The chemical problem at this site was to cover a row of greasy side chains on exposed strands while also satisfying the charged groups and open backbone of the loops around them. The target was the gp18 domain-containing protein of the cyanophage Pam3 baseplate plug, and the binder was a nanobody. All structures were computed, and every change in binding was a prediction, not a measurement.

Target sequence: MSDVIVVASDRAEHTIRKRLDGVPYRVHLQWNTRAEHWTLGLALDDGTVLFDGAALRVGHDMLRQYVGASFPPGAIVAVDTSGRKRDPGRYDLTNGRVQIVYLTAAEVAAAGGD

Starting nanobody: QVQLVQSGGGLVQAGGSLRLSCAASVRISPAYRLGWYRQAPGKQRELVADILNEIIIHYADSGKGRFTISRDNAKNTVYLQMNRLKPEDTAVYYCHAENVLRGSVEAWGQGTQVTVSS

Predicted complex (target, then binder):
């Protein structure tokens, strides 16, 4: 089932363990002060980095360009709960304006979409 | 192109209830965020509630505890149950659908008037 990747504090960097389609991963979130945006990364539970530093953008599947058995088969999306479709600012992950959501492989297949 | 058709608005006395419905012309996949917005005269359109995949639900503070959003995927329909209505809830209510995988794919319903008399 889809799930929210919860950011519990106002820190500028987080590593969050999450099961994505049953497989454990580490989700890395970091605020880039120079670029004024959050970045997202993903690693296997053993710490093997799959990617890092990808700009977190509303309305995009963060996993779209990554193919392979090590990657989660679903999608990671950022959703602007205000409806304005703006990428998250420094405090928008903790205040809930932007939520990071994992859609399962089954949910992505039902959507027919990238 | 998703088209959304709304029903269920009207006039109600304060303290009453209304249920708004919004039916989609085509199947709405689990990747669609469905929501309700409202716009009172002279105000900006504001979110009331949204729902993604029946589980991820948000309510604006103005309706929290009084309003309930739900979706029936078999009927391609989203509902807003509004209880304990106040005159401040008077507005045109719009349903909205957005594909979260492709944020440019979205649709709005035609709007339905809700009027709450004191």
């Amino acid at each position: 089932m889809s799930d929210v990747i919860v950011v519990a504090s106002d820190r500028a960097e987080h590593t969050i363990r999450k099961r994505l389609d049953g497989v454990p991963y580490r989700v890395h979130l970091q605020w880039n002060t120079r670029a004024e945006h959050w970045t997202l990364g993903l690693a296997l539970d053993d710490g093997t980095v799959l990617f890092d530093g990808a700009a977190l953008r509303v309305g995009h599947d963060m996993l779209r360009q990554y193919v392979g058995a090590s990657f989660p088969p679903g999608a990671i999306v950022a959703v602007d709960t205000s409806g304005r479709k703006r990428d998250p600012g420094r405090y928008d992950l903790t205040n809930g304006r932007v939520q990071i959501v994992y859609l399962t492989a089954a949910e992505v297949a039902a959507a027919g979409g990238d | 192109q998703v088209q959304l058709v709304q029903s269920g608005g009207g006039l109600v006395q304060a303290g009453g209830s209304l249920r708004l419905s919004c039916a989609a012309s085509v199947r709405i996949s689990p990747a669609y965020r469905l929501g309700w917005y409202r716009q009172a005269p002279g105000k900006q359109r504001e979110l009331v509630a949204d729902i993604l995949n029946e589980i991820i639900i948000h309510y604006a503070d103005s309706g929290k505890g009084r309003f309930t959003i739900s979706r029936d995927n078999a009927k391609n329909t989203v509902y807003l149950q509004m209880n304990r209505l106040k005159p401040e809830d008077t507005a045109v209510y719009y349903c909205h659908a957005e594909n979260v995988l492709r944020g440019s794919v979205e649709a709005w319903g035609q709007g339905t008037q809700v009027t709450v008399s004191s």

Residues are numbered sequentially along each chain, not by an antibody scheme. In the starting model, the binder's CDR1 lay against the target's C-terminal helix and V79, CDR2 covered the target's N-terminus and V101, and CDR3 stretched from the target's V77 and L103 to G59 and K85. A script chose the edits, making each on the best design so far, called the parent sequence.

In round 1, predicted affinity after I55F/G103D stood far below that of the parent sequence. The binder's I55 had rested against target M1, while G103 had hydrogen-bonded through its backbone to target G59 and K85. The variant could not be placed reliably, so its contacts were unknown. An aspartate may have crowded that close backbone approach, but the phenylalanine could equally have been responsible.

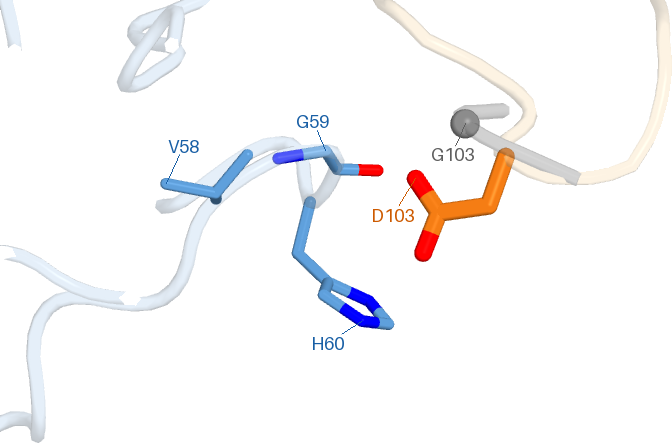
G103D near target V58, G59 and H60, with the old side chain gray, the new one orange and target residues blue. Only one of the repeated predictions is pictured each time, with dashes for its possible hydrogen bonds; the text goes by what most predictions agree on, which may be fewer bonds.

Following V100E in round 2, the binder was predicted to bind the target much more weakly. Its V100, in CDR3, had sat on the target's V77 and V79, and no dependable complex emerged with glutamate there. Burying a carboxylate against two valines would cost it its water without supplying a partner, a likely reason for the loss.

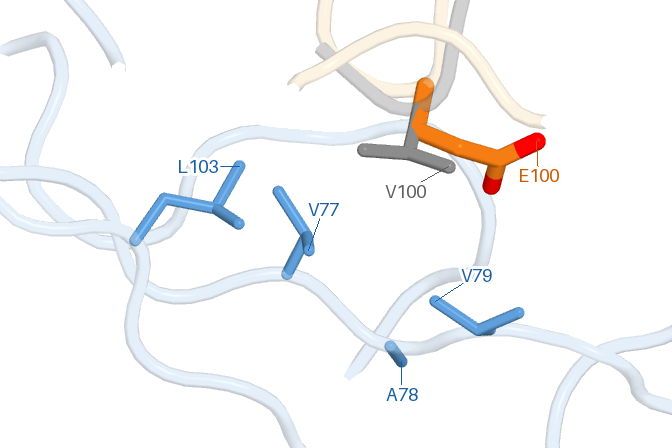
V100E beside target V77, A78, V79 and L103.

When introduced in round 3, E106Q impaired predicted binding. The binder's E106, also in CDR3, had formed a salt bridge with target K85, and the variant's position on the target was uncertain. Glutamine keeps nearly the same shape but drops the charge, which suggested that the charge itself was useful.

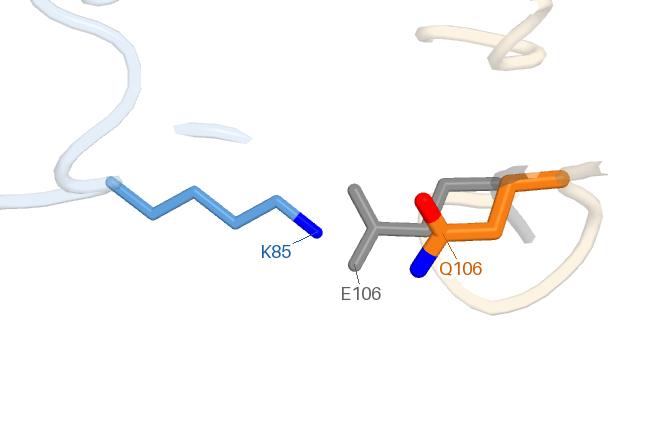
E106Q and target K85.

Under L52D/L101A in round 4, computed affinity moved sharply downward. The binder's L52 had covered target V101, and its L101 had lain against target D61 and L103. No trustworthy arrangement was found afterward. One edit put a charge on a nonpolar patch and the other removed most of a hydrophobic side chain, so either or both could have done the damage.

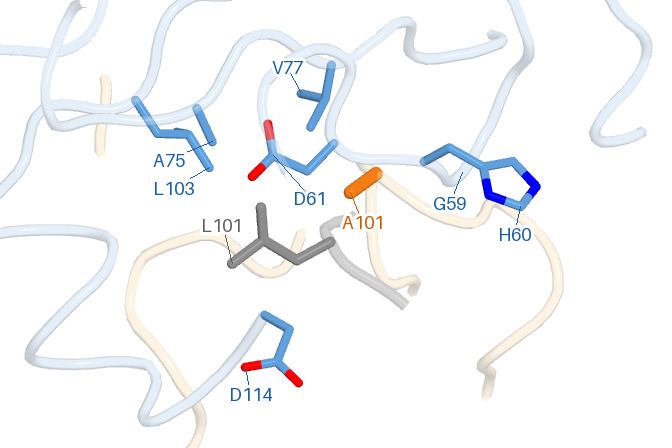
L101A, laid onto the earlier design's pose, near target G59, H60, D61, A75, V77 and L103.

In round 5, predicted affinity after L101V stood about level with that of the parent sequence, which was retained. The shorter valine only grazed target D61, A75, V77 and L103. Elsewhere, target A110 traded its contact with binder P30 for one with S29, and binder R33 gained a hydrogen bond to the backbone of target D80. The full reach of leucine seemed dispensable, perhaps because these shifts compensated.

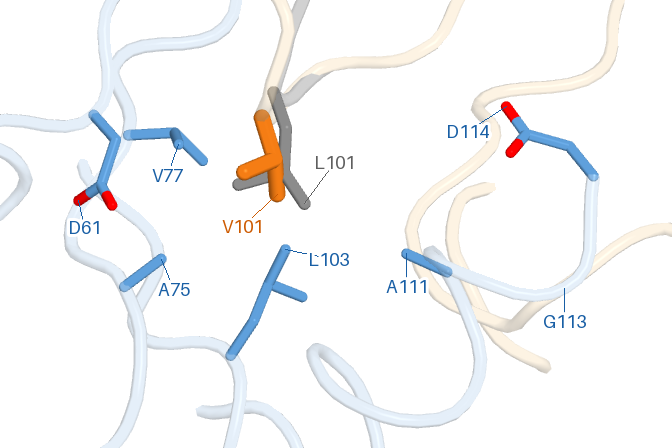
L101V among target D61, A75, V77 and L103.

Following H58N in round 6, the binder was predicted to bind much more strongly, and this variant became the parent sequence. In CDR2, the histidine had leaned on target T81 and Q99 and hydrogen-bonded to Q99. Asparagine kept just the hydrogen bond. Meanwhile the binder's framework residue Y37 gained a hydrogen bond to the backbone of target T81 and a contact with S82, and its R27 formed a salt bridge with target D114. The smaller side chain may have let the nanobody settle more closely onto that loop.

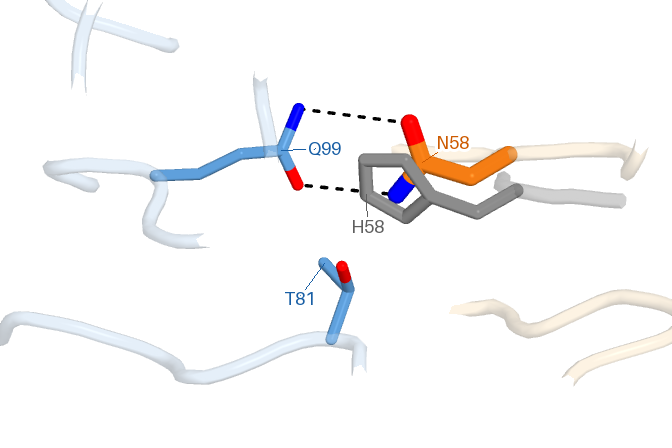
H58N beside target T81 and Q99.

When introduced in round 7, R33F had little effect on predicted binding and was not kept. The CDR1 arginine had lain over target V79, and the ring covered both V79 and T81. Binder S29, L47 and I55 picked up contacts with target A110, S82 and V4, respectively. However, R27 and S29 lost their polar links to target D114, and R27 its bond to the A110 backbone. Added packing and lost polar contacts appeared to cancel.

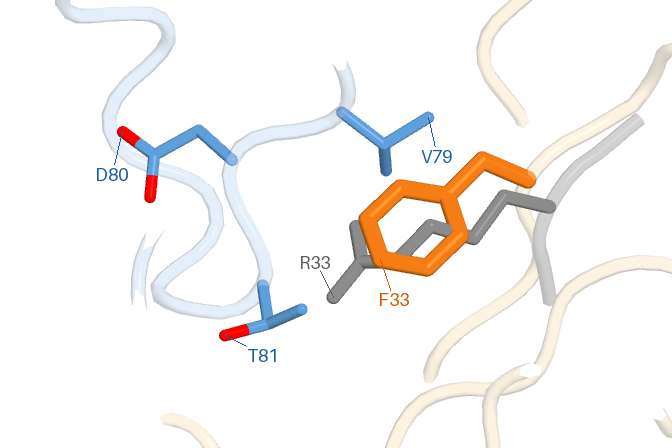
R33F beside target V79, D80 and T81.

Under R27M in round 8, computed affinity moved steeply downward. The binder's R27, in CDR1, had hydrogen-bonded to the backbone of target A110 and paired with D114. Methionine, long but uncharged, could do neither and merely brushed D114. Binder N99 also lost its bond to D114, and Y37 let go of target T81 and S82. New contacts from binder N58 and L101 did not make up for this, suggesting that the arginine anchored the target's acidic C-terminus.

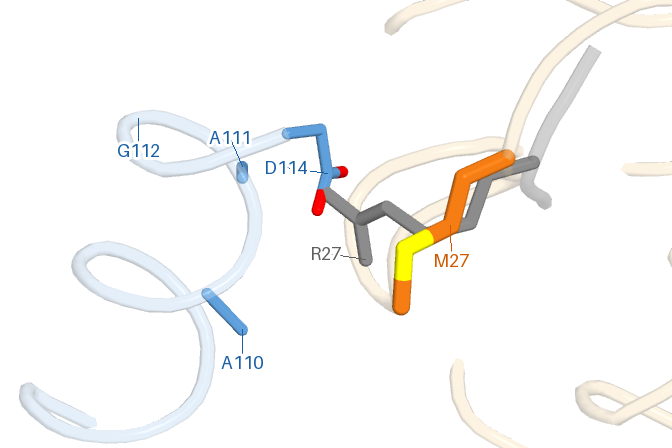
R27M near target A110, A111, G112 and D114.

In round 9, predicted affinity after I55V/S104E stood above that of the parent sequence, and both edits were carried forward. The binder's I55 had by now been only skimming target M1 and S2, whereas valine sat against M1, and neighboring I56 gained a contact with target D3. Binder E104, like the serine before it, hardly reached target K85, though longer-range attraction to the lysine was possible. Neither edit was tried alone, so the credit could not be divided.

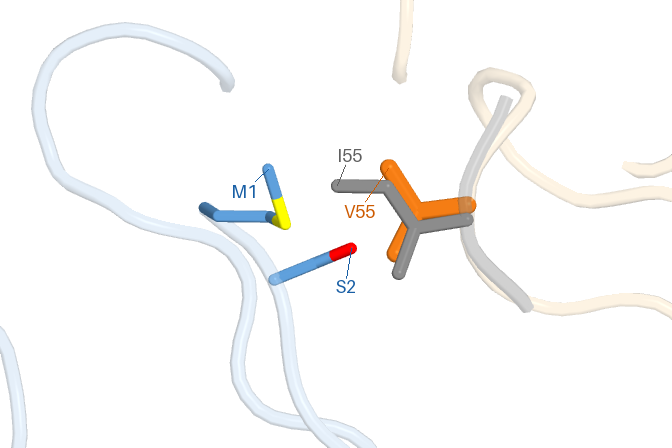
I55V beside target M1 and S2.

Following R33F in round 10, now on the updated parent sequence, the binder was predicted to bind far more weakly. Here R33 both covered target V79 and hydrogen-bonded to the backbone of D80, and the phenylalanine variant yielded no reliable complex. That bond had been absent before round 7, when the same edit was neutral. The arginine had perhaps acquired a polar role that a ring could not fill.

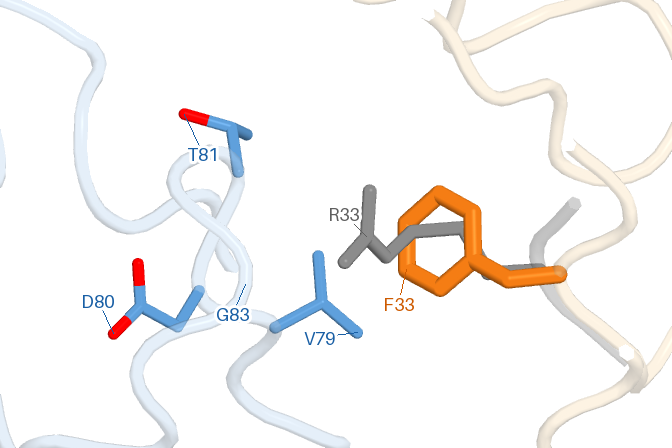
R33F near target V79, D80, T81 and G83.

When introduced in round 11, R33Q severely impaired predicted binding. Glutamine still touched target V79 but did not reproduce the bond to the D80 backbone, and binder V55 and I56 lost their contacts with target M1 and D3. Polarity alone was apparently not enough, and this parent sequence seemed to depend on arginine's reach or charge.

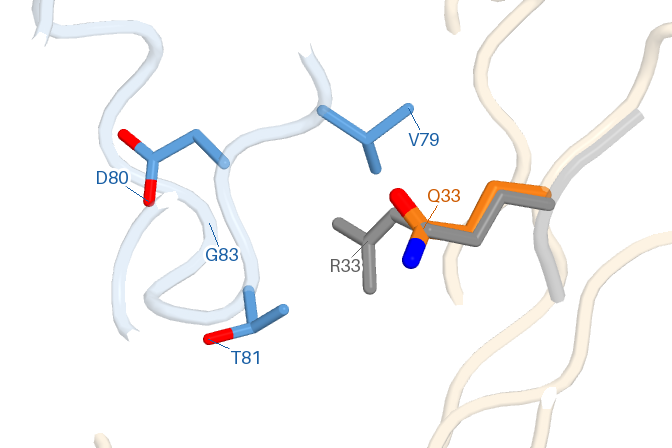
R33Q near target V79, D80, T81 and G83.

Under V100F in round 12, computed affinity moved far downward. The binder's valine had fitted against target V77 and V79, and with phenylalanine the complex could not be modelled with confidence. Since a nonpolar ring fared as poorly as glutamate had, the spot probably demanded a compact shape as well as hydrophobicity.

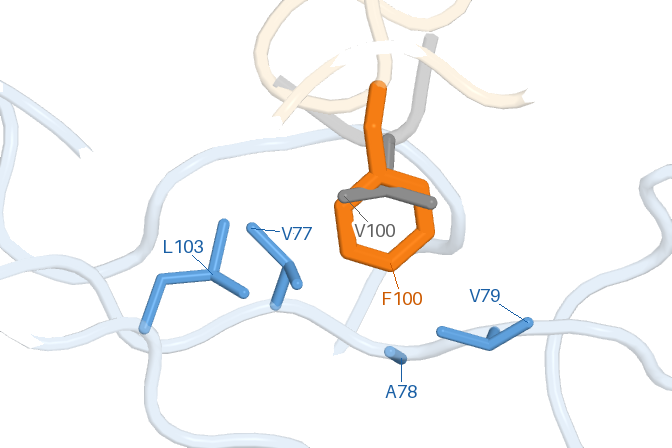
V100F beside target V77, A78, V79 and L103.

In round 13, predicted affinity after P30L stood well below that of the parent sequence. The CDR1 proline had nestled against target E107 and A110 in the helix. Leucine kept the E107 contact and added a backbone hydrogen bond to it, but left A110. Binder S29 lost its bond to target D114, and Y37 its hold on T81 and S82, although N58 and L101 gained contacts. Proline's rigidity may have set a loop shape worth more than the new bond.

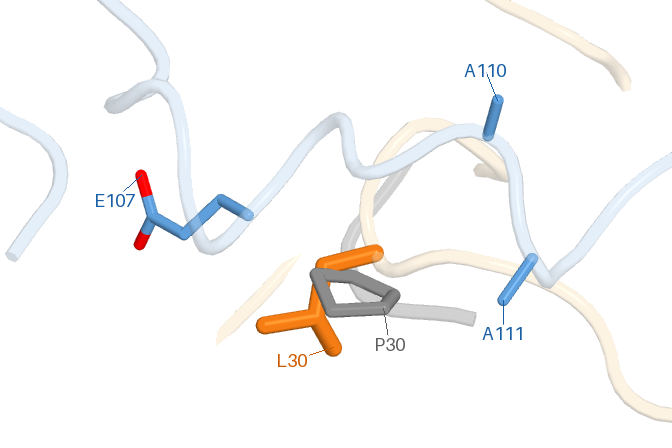
P30L against target E107, A110 and A111.

Following G103A in round 14, the binder was predicted to bind more weakly. Alanine touched target G59 and K85, but the hydrogen bonds that the glycine's backbone had made to both were gone. The added methyl contact seemed a poor exchange for them.

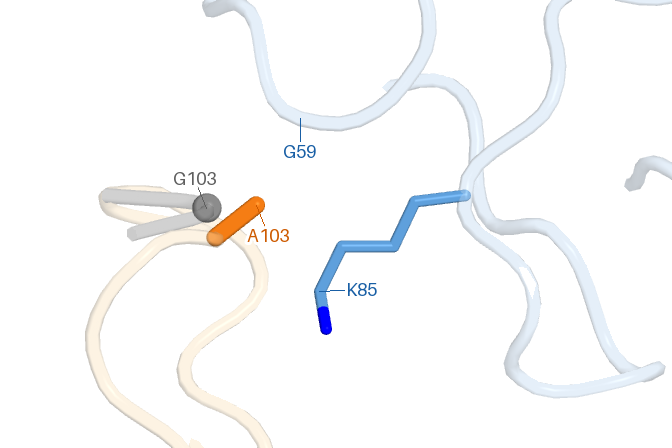
G103A between target G59 and K85.

When introduced in round 15, E98I improved predicted binding and joined the parent sequence. The CDR3 glutamate had lain against target K85 without forming a salt bridge, and isoleucine kept that contact. A hydrocarbon side chain plausibly suited the lysine's aliphatic stem better, with less cost in shedding water. Binder R33 also moved its hydrogen bond from the backbone of target D80 to that of T81, and now rested on T81 too.

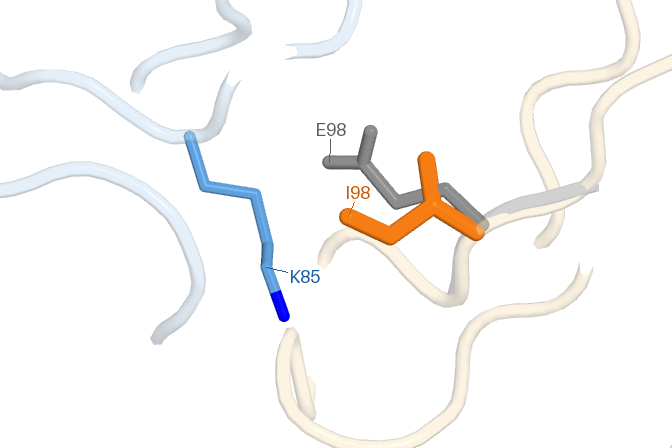
E98I against target K85.

Under P30I/Y32L in round 16, computed affinity moved strongly downward. The binder's P30 had contacted target E107 and A110, while Y32 had only just reached target D114. The variant gave no credible placement. Losing the proline again fitted round 13, but a contribution from Y32L could not be excluded.

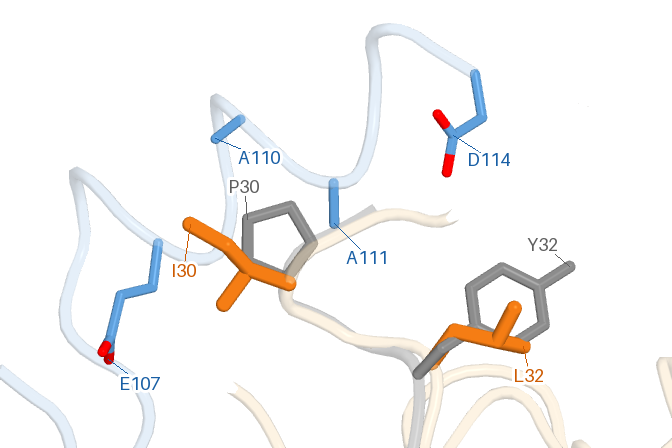
P30I/Y32L near target E107, A110, A111 and D114.

In round 17, predicted affinity after G103I stood roughly level with that of the parent sequence, and glycine stayed. Isoleucine gave up the backbone bond to target G59 but kept the one to K85 and lay against V58, G59 and K85, while binder Y37 lost its contact with target G83. Lack of room was therefore an unlikely explanation for the alanine result. The retained bond and broader packing may have repaid what alanine could not.

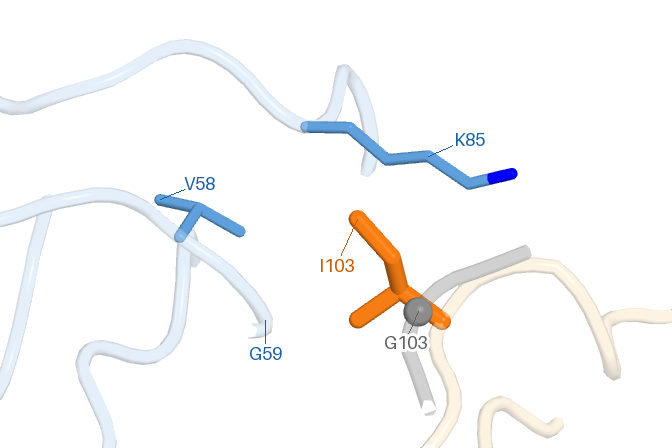
G103I among target V58, G59 and K85.

Following V100W/G103Q in round 18, the binder was predicted to bind much more weakly. The edits replaced the binder's valine on target V77 and V79 and its glycine bonded to target G59 and K85, and the resulting complex was too uncertain to read. Tryptophan was the likelier culprit, given the phenylalanine result, but the glutamine was never tested separately.

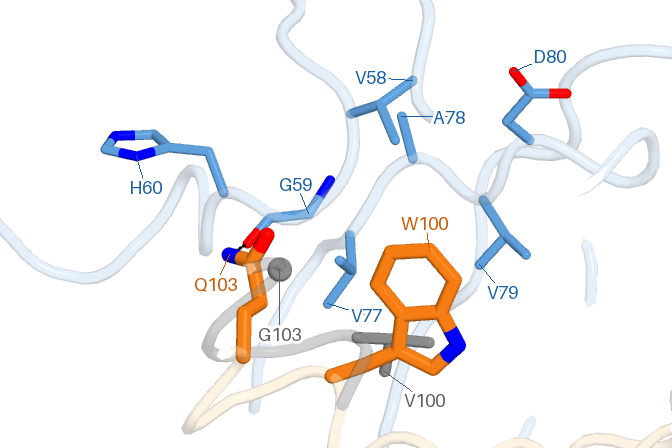
V100W/G103Q near target V58, G59, H60, V77, V79 and D80.

The best design overall was the parent sequence established in round 15, carrying I55V/H58N/E98I/S104E. Its interface was modelled with confidence, and its predicted binding was far stronger than that of the start.

Final nanobody: QVQLVQSGGGLVQAGGSLRLSCAASVRISPAYRLGWYRQAPGKQRELVADILNEVIINYADSGKGRFTISRDNAKNTVYLQMNRLKPEDTAVYYCHAINVLRGEVEAWGQGTQVTVSS

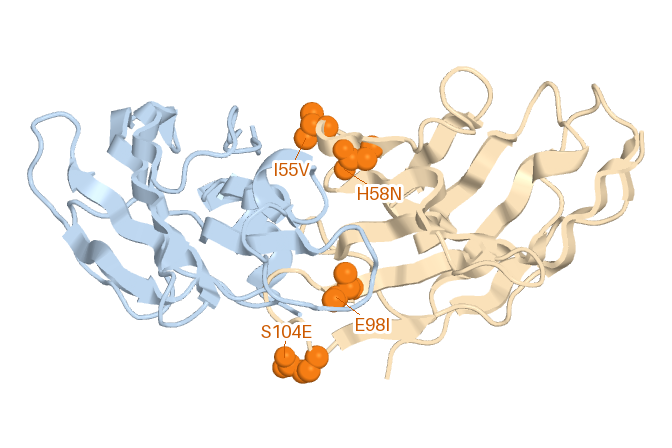
The final complex, with the target pale blue, the binder pale orange and side chains that differ from the start as orange spheres.

For this target, the predictions favored compact hydrophobic side chains over the strands: binder V100 on target V77 and V79, and leucine or valine at binder 101 near target L103. Binder L52 and I56 covered target V101, though neither was tested alone. Around that core, they favored binder R27 paired with target D114, P30 against the helix, a small amide at 58 bonded to target Q99, and R33 and Y37 reaching the backbone around target T81. Target K85 was best served by a hydrophobic residue at binder 98 and a negative charge at 106, while V55 and E104 were supported only as a pair. At binder 103, glycine or isoleucine kept a backbone bond to K85.

The changes to avoid, by the same predictions, were charge or aromatic bulk at binder 100, removal of the charges at 27 and 106, replacement of the proline at 30, alanine at 103, and loss of the arginine at 33 once it bonded to the target's backbone.